Student: The target is acylphosphatase from Pasteurellaceae: MLKKQFIVYGLVQGVGFRYFTWKTAMQIGVKGYVRNRDDGSVEVVAVGSTTQLAQLHTWLTQGPRTASVEQVIEQEYADSREFTDFSVRY

The starting nanobody is: QGQLVESGGGLVQPGGSLRLSCADAGDTFTNTIHAWYRQAPGKERELVARIDSKGSTIYADFVKGRFTISRDNAKSTLYLQMNSLKPEDTAMYYCARFRLGPGGRAYWGQGTRVTVSA

Tutor: All structures and effects discussed here are computed predictions, plausible but untested by experiment.

Student: Numbering sequentially along each chain, can R50S/G101Y be regarded as beneficial for engaging the target?

Tutor: No, it is predicted to be highly detrimental. In the parent, Arg50 of CDR2 hydrogen-bonds to the backbone of target Thr66 and Ala67, and the backbone of Gly101 in CDR3 bonds to target Glu70. The mutant cannot be placed reliably. Serine is probably too short to replace arginine, but either mutation could be responsible.

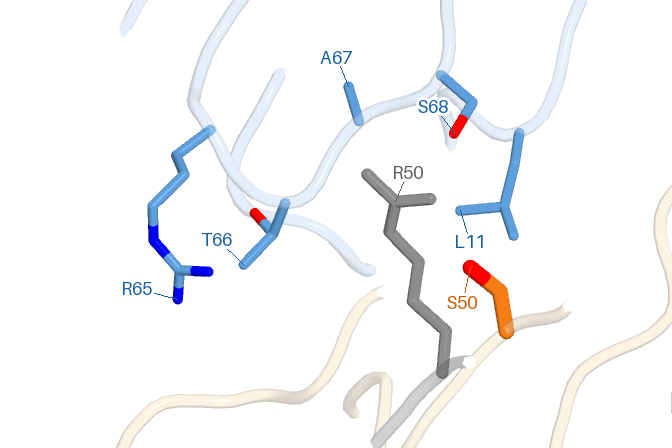
R50S near target Thr66 and Ala67, with the old side chain gray, the new one orange and target residues blue. Here and below, any dashes link polar atoms that lie close in one sampled model; the text follows the consensus of the predictions, so the two can differ.

Student: How does I58F rate for affinity: positive, negative or null?

Tutor: Strongly negative, by prediction. Ile58 in CDR2 rests against target Thr66, and with phenylalanine no dependable binding arrangement emerges. The ring may fit poorly there.

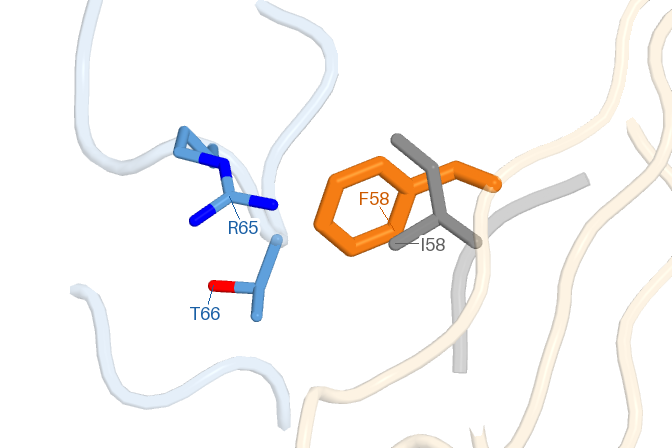
I58F beside target Arg65 and Thr66.

Student: Does G101R help or hurt?

Tutor: Neither, in the model. The glycine's backbone bond to target Glu70 gives way to an arginine that only grazes it, so opposite charges don't guarantee a salt bridge. The starting design remains the parent.

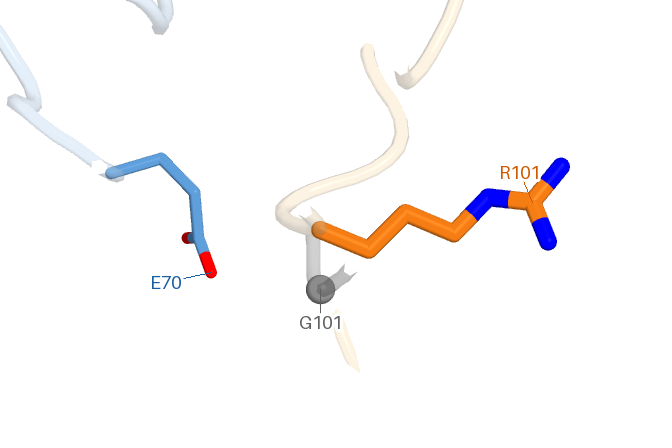
G101R beside target Glu70.

Student: Is R50N/F98Q beneficial?

Tutor: No, it is expected to be very detrimental. Arg50's bonds to the target backbone are at stake, as is the contact between Phe98 in CDR3 and target Leu11, and no convincing complex results. Asparagine may lack reach and glutamine hydrophobic surface, but their effects cannot be separated.

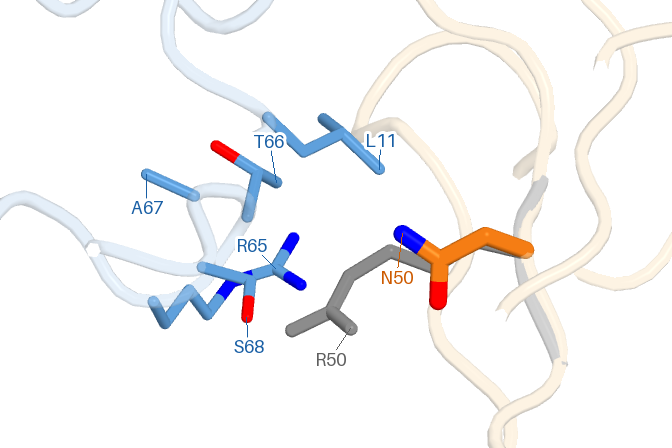
R50N laid onto the parent's pose, near target Thr66 and Ala67.

Student: How would you rate L100K for affinity?

Tutor: Positive, the prediction says. Leu100 in CDR3 only brushes target Ser68 and Glu70, whereas lysine lies against Glu70. A long, positively charged side chain plausibly suits that acidic neighbor, though no salt bridge appears. This mutant becomes the parent.

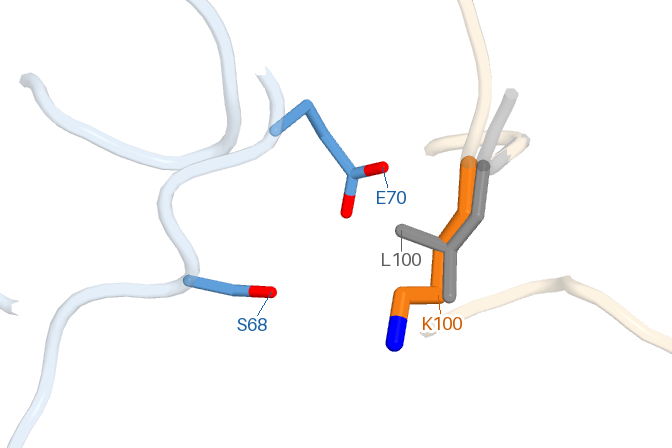
L100K with target Ser68 and Glu70.

Student: Does F98A/K100N help or hurt?

Tutor: It hurts badly in the model. It removes both the ring that meets target Leu11 and the lysine that meets target Glu70, leaving no trustworthy placement. Lost contact surface is a likely cause, with each mutation's share unknown.

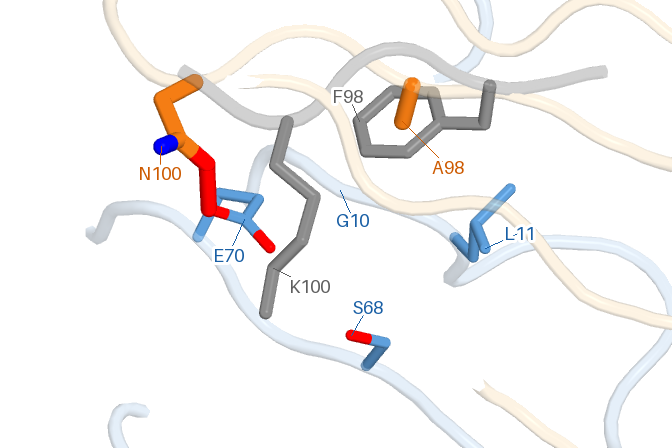
F98A/K100N with target Gly10, Leu11 and Glu70.

Student: Can I58F be considered beneficial in this parent?

Tutor: No, it is again predicted to be highly detrimental. Isoleucine's contact with target Thr66 is exchanged for an uncertain pose, so Lys100 does not make the ring tolerable.

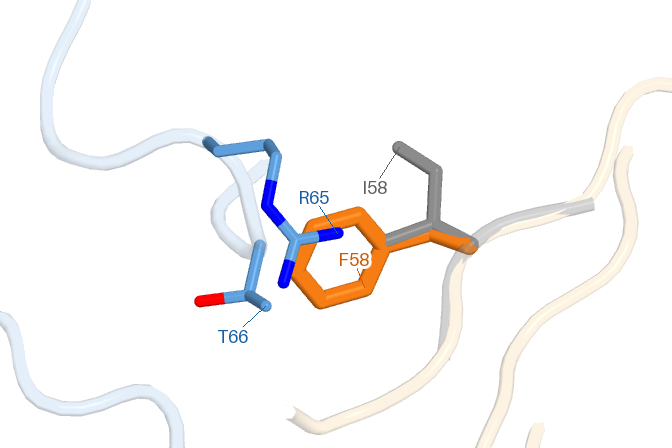
I58F laid onto the parent's pose, beside target Arg65 and Thr66.

Student: Is I58L/F98V positive, negative or null for affinity?

Tutor: Strongly negative, as computed. The residues facing target Thr66 and Leu11 stay hydrophobic, yet the mutant finds no reliable fit. Shape or size seems to matter at one or both positions.

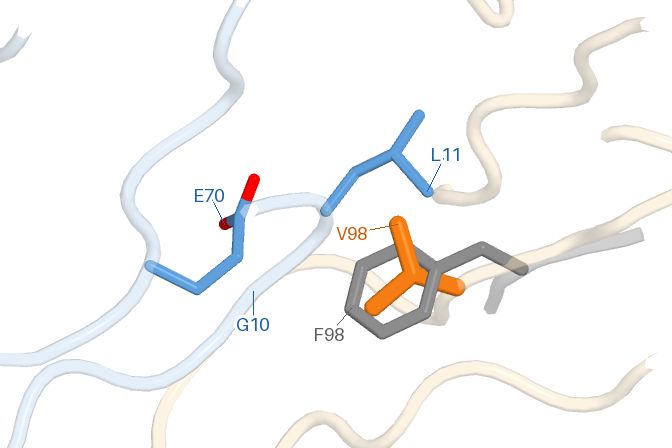
F98V with target Gly10, Leu11 and Glu70.

Student: Does R50K help or hurt?

Tutor: It is predicted to hurt. Lysine keeps the bonds to the backbone of target Thr66 and Ala67, leans on Thr66 and adds a bond to target Ser68. Framework Tyr37 gains contact too. However, Ile33 in CDR1 loses target Leu11, and Tyr59 in CDR2 loses its backbone bond to target Arg65. Perhaps arginine holds the whole interface in better alignment.

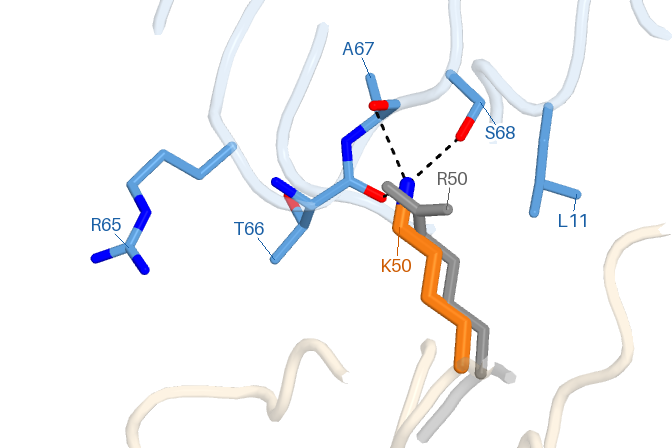
R50K near target Thr66, Ala67 and Ser68.

Student: Would I58Y count as beneficial?

Tutor: No, it is modelled as very detrimental. With tyrosine replacing the isoleucine against target Thr66, there is no credible docking. As with phenylalanine, an aromatic ring may be too bulky.

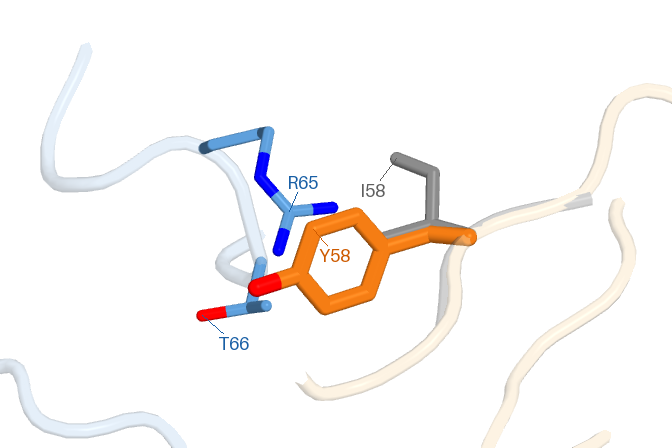
I58Y laid onto the parent's pose, beside target Arg65 and Thr66.

Student: How does K100F rate for affinity?

Tutor: Null, by prediction. Phenylalanine keeps the contact with target Glu70 and also reaches target Gly10 and Leu11. Added nonpolar contact may offset the lost charge. Lys100 stays.

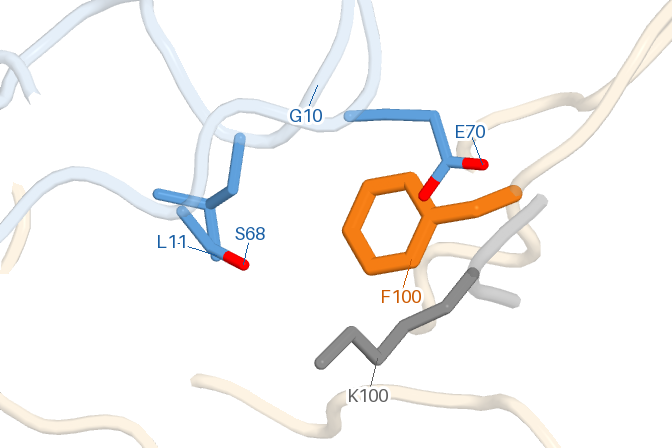
K100F with target Gly10, Leu11 and Glu70.

Student: Does F98Y help or hurt?

Tutor: Neither, as modelled. Tyrosine sits against target Gly10 and hydrogen-bonds to target Glu70, while binder Lys100 loses its contact with that glutamate. It looks like an even trade, and the parent keeps Phe98.

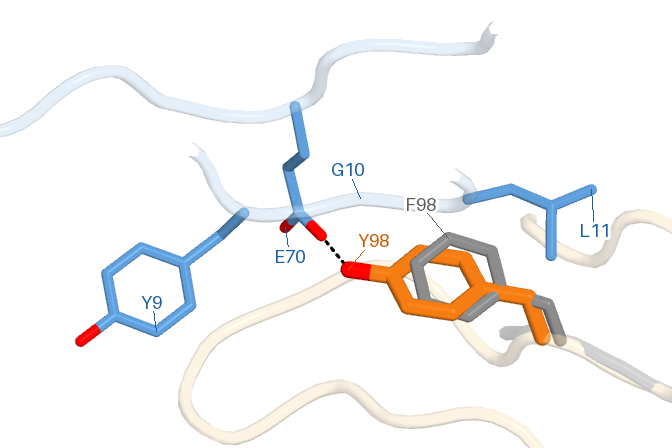
F98Y with target Tyr9, Gly10, Leu11 and Glu70.

Student: Can G101R be regarded as beneficial with Lys100 present?

Tutor: Yes, here it is predicted to be beneficial. As before, the backbone bond to target Glu70 disappears and arginine hardly meets that residue, so the contacts don't explain the gain. The mutation was neutral beside Leu100, which suggests its value depends on its neighbor. The parent now carries L100K/G101R.

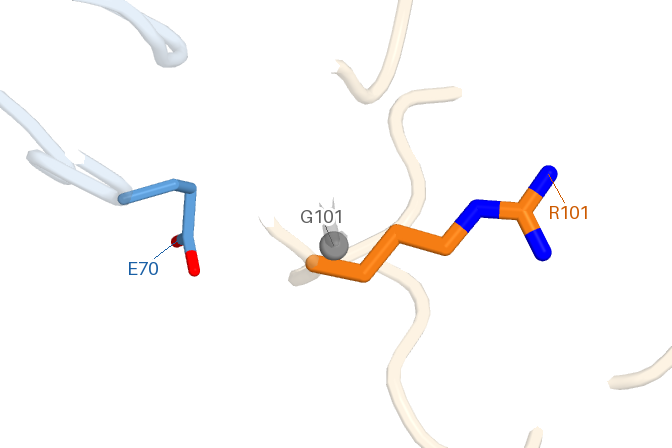
G101R beside target Glu70.

Student: Is I33L/F98R positive, negative or null for affinity?

Tutor: Strongly negative, the model says. Leu33 touches target Leu11 as isoleucine did. Phe98 lies against target Gly10 in this parent, and arginine keeps that contact while adding target Leu11 and a salt bridge to target Glu70. These contacts don't account for the drop. Partly burying a charge could be costly, but neither mutation is tested alone.

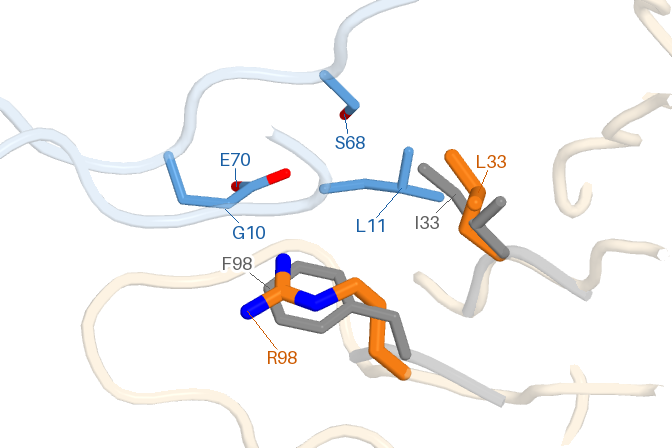
I33L/F98R with target Gly10, Leu11 and Glu70.

Student: Does F98L help or hurt?

Tutor: It is expected to hurt greatly. Leucine touches target Leu11 and Glu70 as well as Gly10, and binder Gly103 gains a backbone bond to target Gln71, but binder Tyr59 loses its bond to target Arg65. Since tyrosine is tolerated at 98, a flat ring may be what seats the binder well.

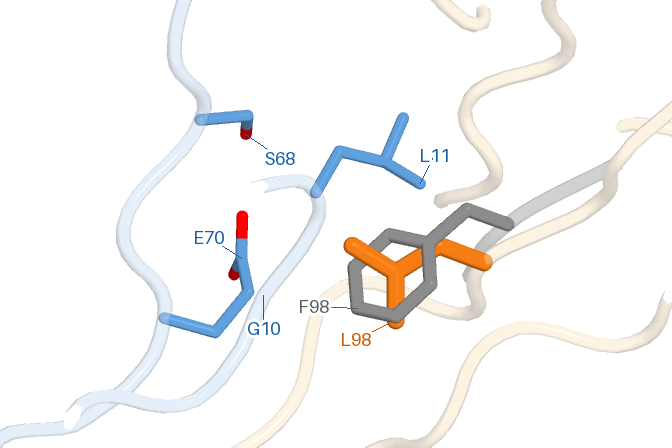
F98L with target Gly10, Leu11 and Glu70.

Student: Is I33L/Y59E beneficial?

Tutor: Yes, it is predicted to be, and both mutations are kept. Leu33 still meets target Leu11, Glu59 retains the backbone bond to target Arg65, and framework Leu47 gains contact with target Leu11. Snugger packing or attraction between glutamate and that arginine might contribute, though Glu59 shows no salt bridge. Neither mutation can take the credit alone.

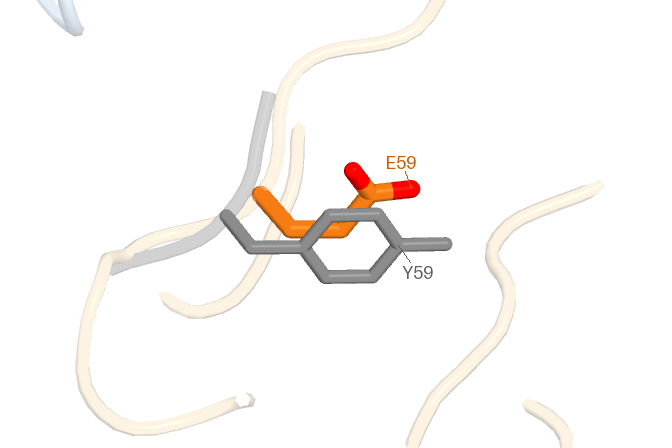
Y59E, with no target residue close enough to be drawn.

Student: Which design comes out best overall?

Tutor: The one carrying I33L/Y59E/L100K/G101R, predicted to be far better than the start, with a confidently modelled interface: QGQLVESGGGLVQPGGSLRLSCADAGDTFTNTLHAWYRQAPGKERELVARIDSKGSTIEADFVKGRFTISRDNAKSTLYLQMNSLKPEDTAMYYCARFRKRPGGRAYWGQGTRVTVSA

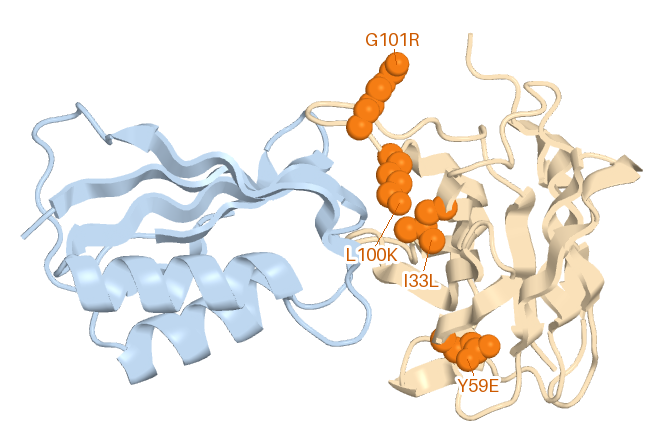
The final complex, with the target pale blue, the binder pale orange and side chains that differ from the start as orange spheres.

Student: What does this target want from a binder?

Tutor: The predictions favor surrounding target Leu11 with binder Leu33, Tyr37, Leu47, Arg50 and Phe98. They also favor hydrogen bonds to the target's loop backbones, from binder Tyr37 to Gln13, Leu47 to Gly14, and Arg50 to Thr66 and Ala67. Framework Glu44 and Asp61 form salt bridges with target Arg18 and Arg65, respectively, although no mutant tests the framework.

At the varied binder positions, the preference is for arginine at 50, isoleucine at 58, and an aromatic ring at 98. Near target Glu70 there is more freedom: binder position 100 accepts lysine or phenylalanine, and Arg101 helps alongside Lys100. Leu33 and Glu59 are favored as a pair.

The predictions argue against rings at 58, nonaromatic residues at 98, and even lysine at 50. Extra contacts at 50 or 98 are not enough to make a better design.